User: The target is a plasmid stabilization protein from Hyphomicrobiales: MRVFVTDAAWDDMLDIVRTVARDNPQRADTFLDELYDACRDIGRFPLASPPLPDRPAAGIRRKVHGNYLIFYRLQAGTVEILRLVHGARDYERLLFPEG

The starting design is a 72-residue minibinder: MSSEYLKEMAMRFLLKLLIFLFVLNGRGAVSEEAFKRRFRRLRSLISTREFSSLSEAFAFVRRRVREVLRRR

In silico complex, binder last:
Amino acid sequence: MRVFVTDAAWDDMLDIVRTVARDNPQRADTFLDELYDACRDIGRFPLASPPLPDRPAAGIRRKVHGNYLIFYRLQAGTVEILRLVHGARDYERLLFPEG
Amino acid sequence: MSSEYLKEMAMRFLLKLLIFLFVLNGRGAVSEEAFKRRFRRLRSLISTREFSSLSEAFAFVRRRVREVLRRR
Repeated sequence: MRVFVTDAAWDDMLDIVRTVARDNPQRADTFLDELYDACRDIGRFPLASPPLPDRPAAGIRRKVHGNYLIFYRLQAGTVEILRLVHGARDYERLLFPEG
Repeated sequence: MSSEYLKEMAMRFLLKLLIFLFVLNGRGAVSEEAFKRRFRRLRSLISTREFSSLSEAFAFVRRRVREVLRRR
């Protein structure tokens, strides 16, 4: 299934990799590639994770990658990567802001 | 090599280049918000462009980043 990385997800990847670069510059380059590849891999088994139980009508699913959570949804035959967040964060407001 | 693949490579290259220039080389005088705005703008330029090779895609990214460095 085709994978589309949203602007918000690109911004999340930038923030994550920028933080890694400050602590370990050598690691930042490979970590970006790992995050991107993890997003692409969702397209292989897009139904492997169920919708989030708290808001099933939103259709948002979650994949764990290391210490990070990749939030995505399926839209018109495409995997949309919505956000990437550190697993210790309260992601509810990031996914469901008062809009 | 598809144009979508070339756009994806261009976006990855853009992010790596911006991290190198603004985080690692001490060009961090730009605020975080201005940095993100430039990243979003440059991604938009890539997304609307058709590329025929990696060389073309990377040259486009380098040129646009250079233009951003010259602007306020």

How does it sit?

Advisor: All structures and binding effects here are computed, with nothing measured. Two binder helices cover a mostly helical face of the target. The first lays Leu15 and Ile19 on a hydrophobic patch including target Leu14 and Val17, and pairs Arg12 and Lys16 with target Asp33. The second brings Phe35 and Phe39 against target Leu14, flanked by salt bridges.

User: Does F39Y help or harm binding?

Advisor: It is predicted to help greatly, and becomes the current lead. Phe39 in the second helix rests on target Trp10 and Leu14. Tyrosine keeps Leu14, leaves Trp10 and hydrogen-bonds to target Asp11. A ring tipped with a hydroxyl probably suits this border between nonpolar and acidic surface.

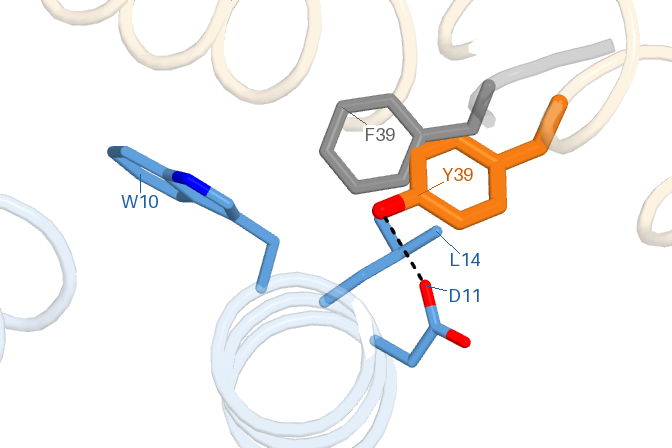
F39Y beside target Trp10, Asp11 and Leu14, with the old side chain gray, the new one orange and target residues blue. These views use one predicted model apiece and draw its polar contacts as dashes; only those that persist from model to model count as bonds in the text.

User: How do L15V and K16F together affect the bound state?

Advisor: It is strongly destabilised in the prediction, with no reliable placement. In the first helix, Leu15 nestles among target Trp10, Met13, Leu14 and Leu32, while Lys16 pairs with target Asp29 and Asp33. Valine shortens the reach and phenylalanine removes the charge; either could be responsible.

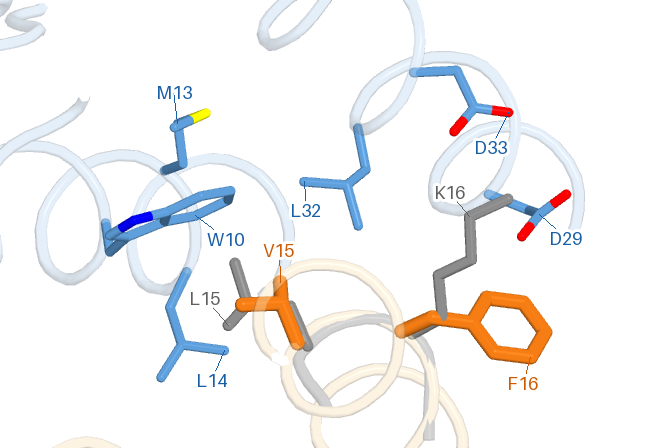
L15V and K16F overlaid on the earlier pose, near target Trp10, Leu14, Asp29 and Asp33.

User: Is M11L with I19W favourable or unfavourable?

Advisor: Very unfavourable, as modelled, and no dependable pose emerges. Met11 lies against target Trp10, and Ile19 against target Leu14 and Val17. Tryptophan may be too bulky there, though the branched leucine could also fit poorly.

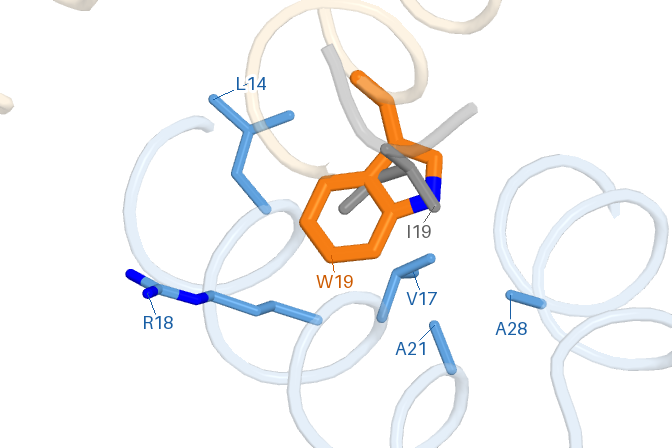
I19W near target Leu14, Val17 and Arg18.

User: Gain, loss or no change from E32L?

Advisor: A large predicted loss, leaving the binding position uncertain. Glu32 in the second helix forms a salt bridge with target Arg18, close to target Asp15. Such charged surroundings probably disfavour a purely hydrocarbon side chain.

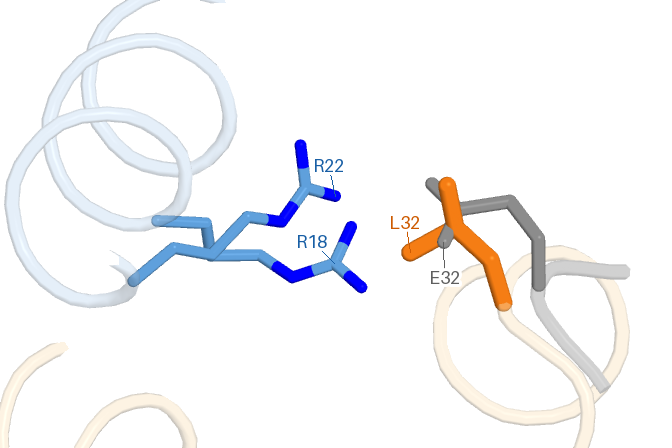
E32L superimposed on the earlier pose, beside target Arg18 and Arg22.

User: How does L15M rank against the current lead?

Advisor: Below it in predicted binding. Methionine touches the same target residues as leucine, so the contacts don't explain the drop. Leucine's branched, less flexible shape may simply fit better.

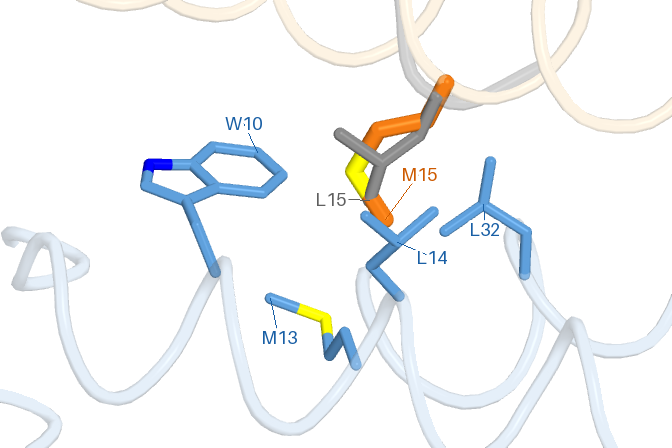
L15M among target Trp10, Met13, Leu14 and Leu32.

User: Do F22Y and R43E help or harm?

Advisor: The pair is expected to harm binding badly, and yields no trustworthy pose. Phe22 leans on target Arg18, and Arg43 forms salt bridges with target Asp7 and Asp11. Glutamate there would plausibly be repelled, although the added tyrosine hydroxyl may contribute.

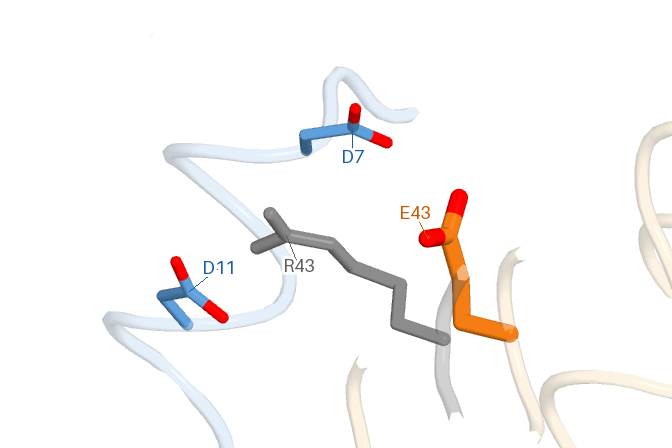
R43E facing target Asp7 and Asp11.

User: What does I19V do to the bound state?

Advisor: The computed stability is essentially unaltered, and the current lead stays. Valine keeps target Val17 but loses Leu14, suggesting that a somewhat smaller hydrophobic residue suffices.

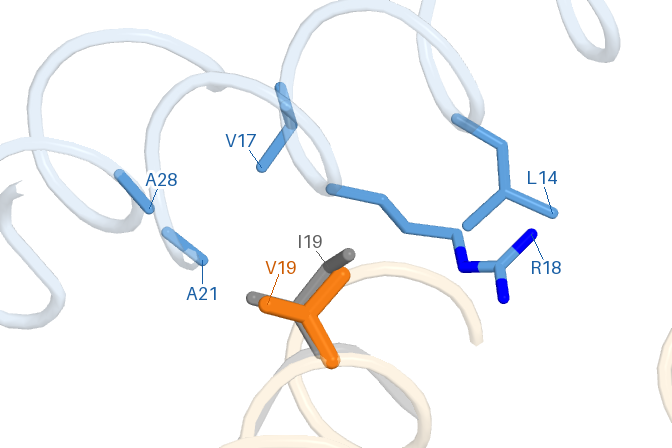
I19V near target Leu14 and Val17.

User: Are E4L and I19E favourable together?

Advisor: They are predicted to be highly unfavourable, with no convincing pose. Leucine cannot keep Glu4's salt bridge to target Arg2, and glutamate replaces Ile19's nonpolar contact with a charge. Burying that charge could be costly, but the effects aren't separated.

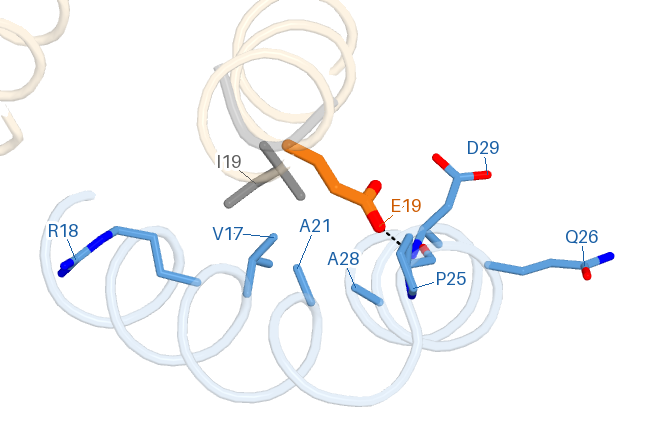
I19E near target Val17, Ala21 and Asp29.

User: Gain, loss or no change from E4N with E8M?

Advisor: A predicted gain, making this the current lead. Early in the first helix, Asn4 trades the salt bridge to target Arg2 for packing against it and a hydrogen bond to the target's Val3 backbone. Met8 gives up glutamate's polar bonds to target Tyr36 and Arg40, instead nestling among them and target Val3, Val5 and Trp10. Both plausibly improve the fit along the target's strand.

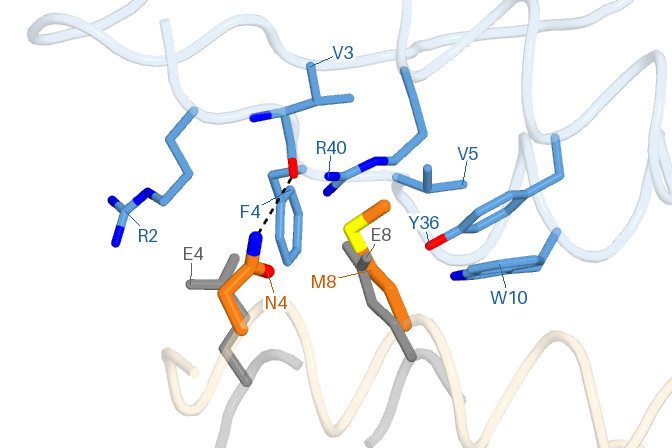
E4N and E8M near target Arg2, Val3, Val5, Trp10, Tyr36 and Arg40.

User: Where does M8A with E32Q rank?

Advisor: Below the current lead, by prediction. Ala8 retains only target Tyr36, and Gln32 merely grazes target Arg18 and Arg22, without a salt bridge. Emptying methionine's niche is a likely cost, though both changes remove interactions.

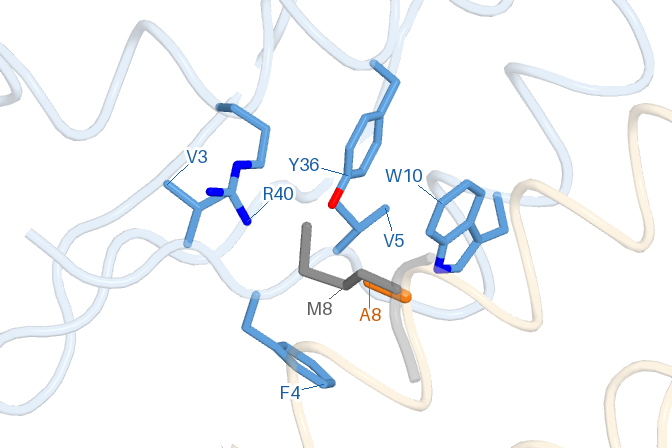
M8A near target Val3, Val5, Trp10 and Tyr36.

User: Does R43M help or harm?

Advisor: It does substantial harm in the model. Methionine still touches target Asp7, but the salt bridges to Asp7 and Asp11 vanish. Since this change comes alone, it suggests that length cannot substitute for positive charge here.

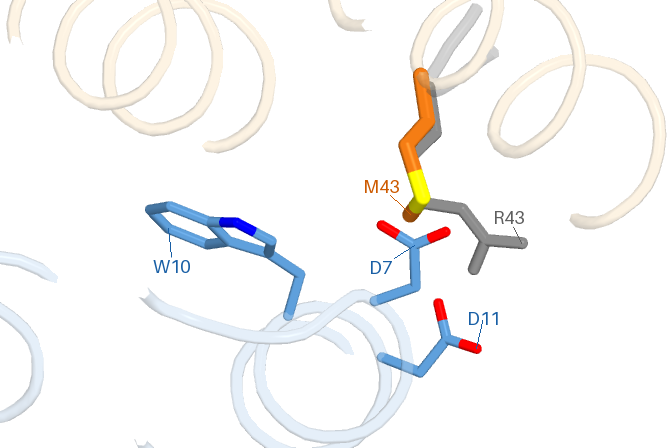
R43M beside target Asp7, Trp10 and Asp11.

User: How do R27I and F35L affect the bound state?

Advisor: They are predicted to destabilise it greatly. In the binder's loop, Arg27 has no consistent partner, and isoleucine only brushes target Ala21 and Arg22. Leu35 keeps target Arg18 but loses Leu14, which the phenylalanine ring reaches. That gap may matter, as may the altered loop.

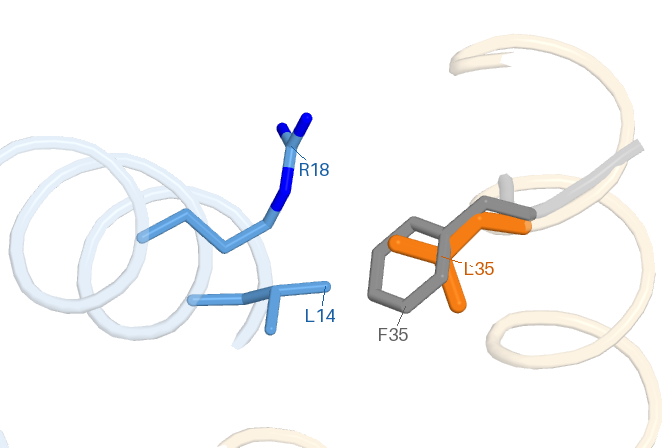
F35L near target Leu14 and Arg18.

User: Is L15M with E32Y favourable or unfavourable?

Advisor: Strongly unfavourable for computed binding. Met15 keeps leucine's partners. Tyr32 replaces the salt bridge with packing against target Arg18 and a hydrogen bond to target Asp15, while binder Phe35 loses Arg18. L15M alone cost less in the earlier lead, so tyrosine probably adds to the penalty.

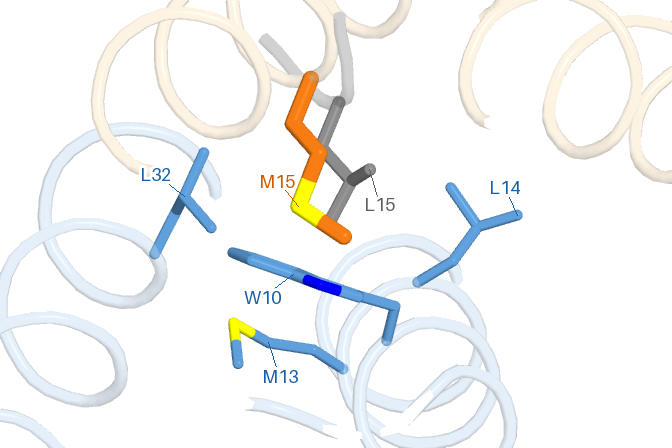
L15M against target Trp10, Met13, Leu14 and Leu32.

User: Gain, loss or no change from K36Q?

Advisor: No real change is predicted, so it isn't kept. Lys36 in the second helix pairs with target Asp15 but sits near the positive target Arg18. Glutamine scarcely reaches either, so losing attraction and repulsion together may balance out.

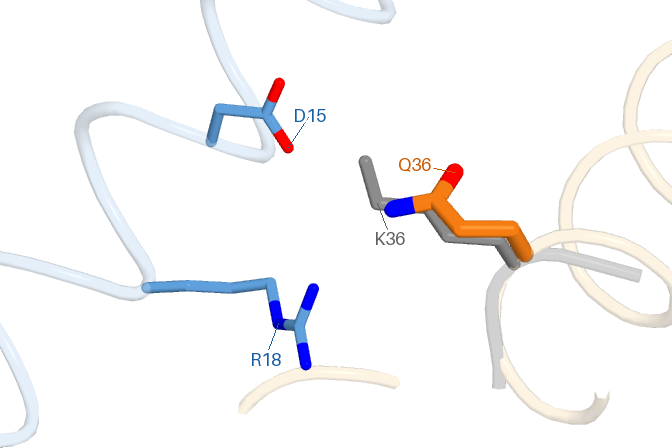
K36Q near target Asp15 and Arg18.

User: How does Y5E with E32Q rank?

Advisor: About level with the current lead in the prediction, and it isn't adopted. Glu5 replaces tyrosine's packing against target Arg40 with a salt bridge, while Gln32 loses the one to target Arg18. These may offset each other, or glutamine may be polar enough, which would point to M8A in the earlier loss.

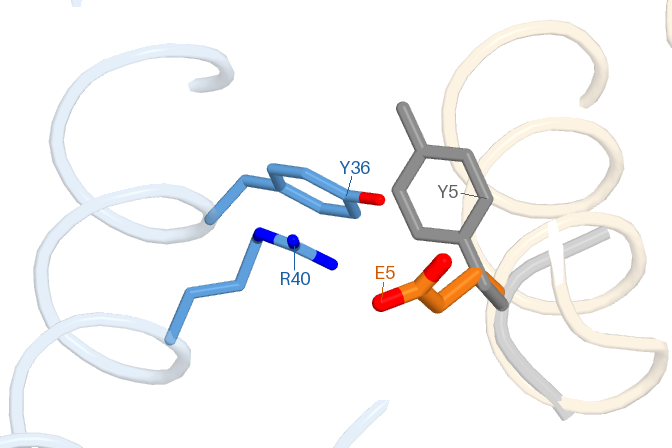
Y5E near target Tyr36 and Arg40.

User: Do M11I and F35N help or harm?

Advisor: Modelled binding suffers greatly. Ile11 still meets target Trp10, but Asn35 loses the ring's hold on target Leu14 and Arg18. This again hints that position 35 needs a large hydrophobic side chain, though it never changes alone.

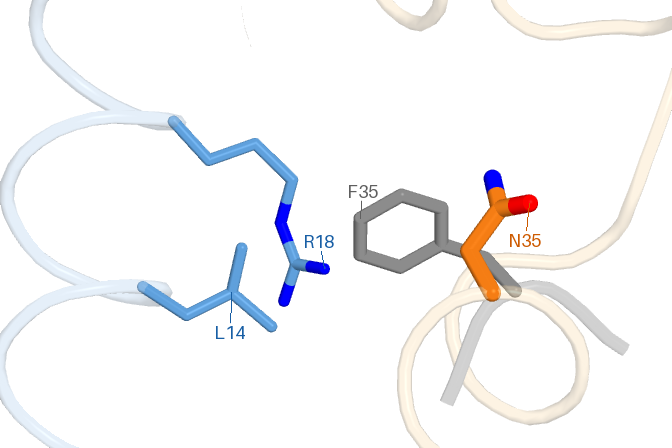
F35N near target Leu14 and Arg18.

User: What do M9E and F22W do to the bound state?

Advisor: They are predicted to stabilise it, and this variant becomes the current lead. Met9 hardly reaches target Tyr36, whereas glutamate hydrogen-bonds to it. Phe22 has no stable contact in the preceding lead, but tryptophan lies against target Arg18 and Arg22, and binder Arg27 now hydrogen-bonds to that Arg22's backbone. A broad ring suits arginine, though either change could supply the gain.

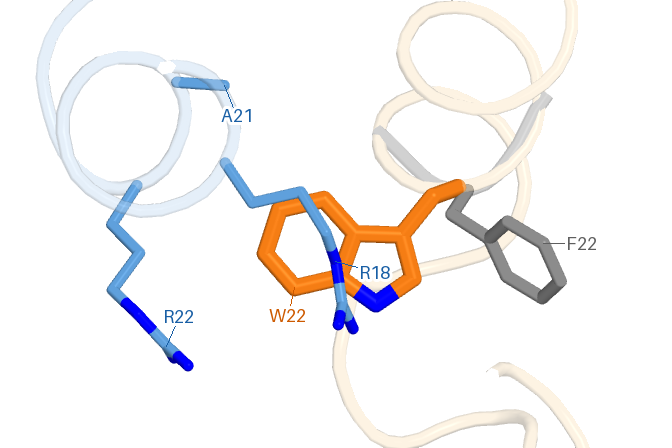
F22W beside target Arg18, Ala21 and Arg22.

User: Which design is best overall?

Advisor: That one, carrying E4N, E8M, M9E, F22W and F39Y. It has a confidently modelled interface and far better predicted binding than the start: MSSNYLKMEAMRFLLKLLIFLWVLNGRGAVSEEAFKRRYRRLRSLISTREFSSLSEAFAFVRRRVREVLRRR

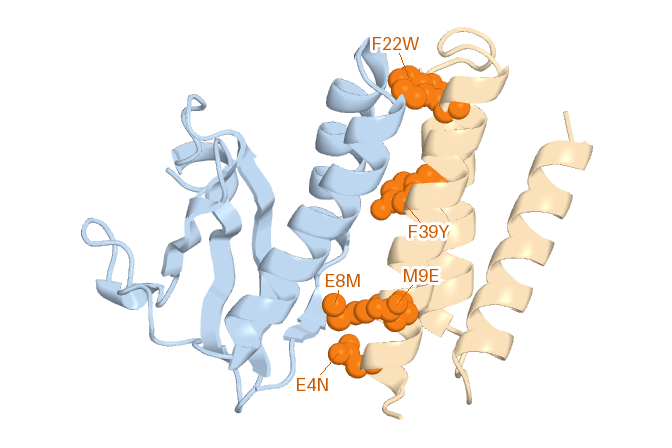
The final complex, with the target pale blue, the binder pale orange and changed side chains as orange spheres.

User: What does this target want from a binder?

Advisor: The predictions favour a well-fitted hydrophobic centre around target Trp10 and Leu14: leucine at binder position 15, isoleucine or valine at 19, and probably methionine at 8 and phenylalanine at 35. At the polar edge, the clearest preferences are Tyr39 bonding to target Asp11 and Arg43 pairing with target Asp7 and Asp11. Position 32 seems to need a polar side chain, preferably glutamate or glutamine, while Lys36 is replaceable.

Asn4, Glu9 and Trp22 belong to improved variants, but, like the case for keeping Lys16 beside target Asp29 and Asp33, their support comes only from paired changes.

The predictions argue against removing the positive charge at 43, leucine or tyrosine at 32, and methionine at 15. Less certainly, they discourage shrinking positions 8 and 35, or putting bulk or charge at 19.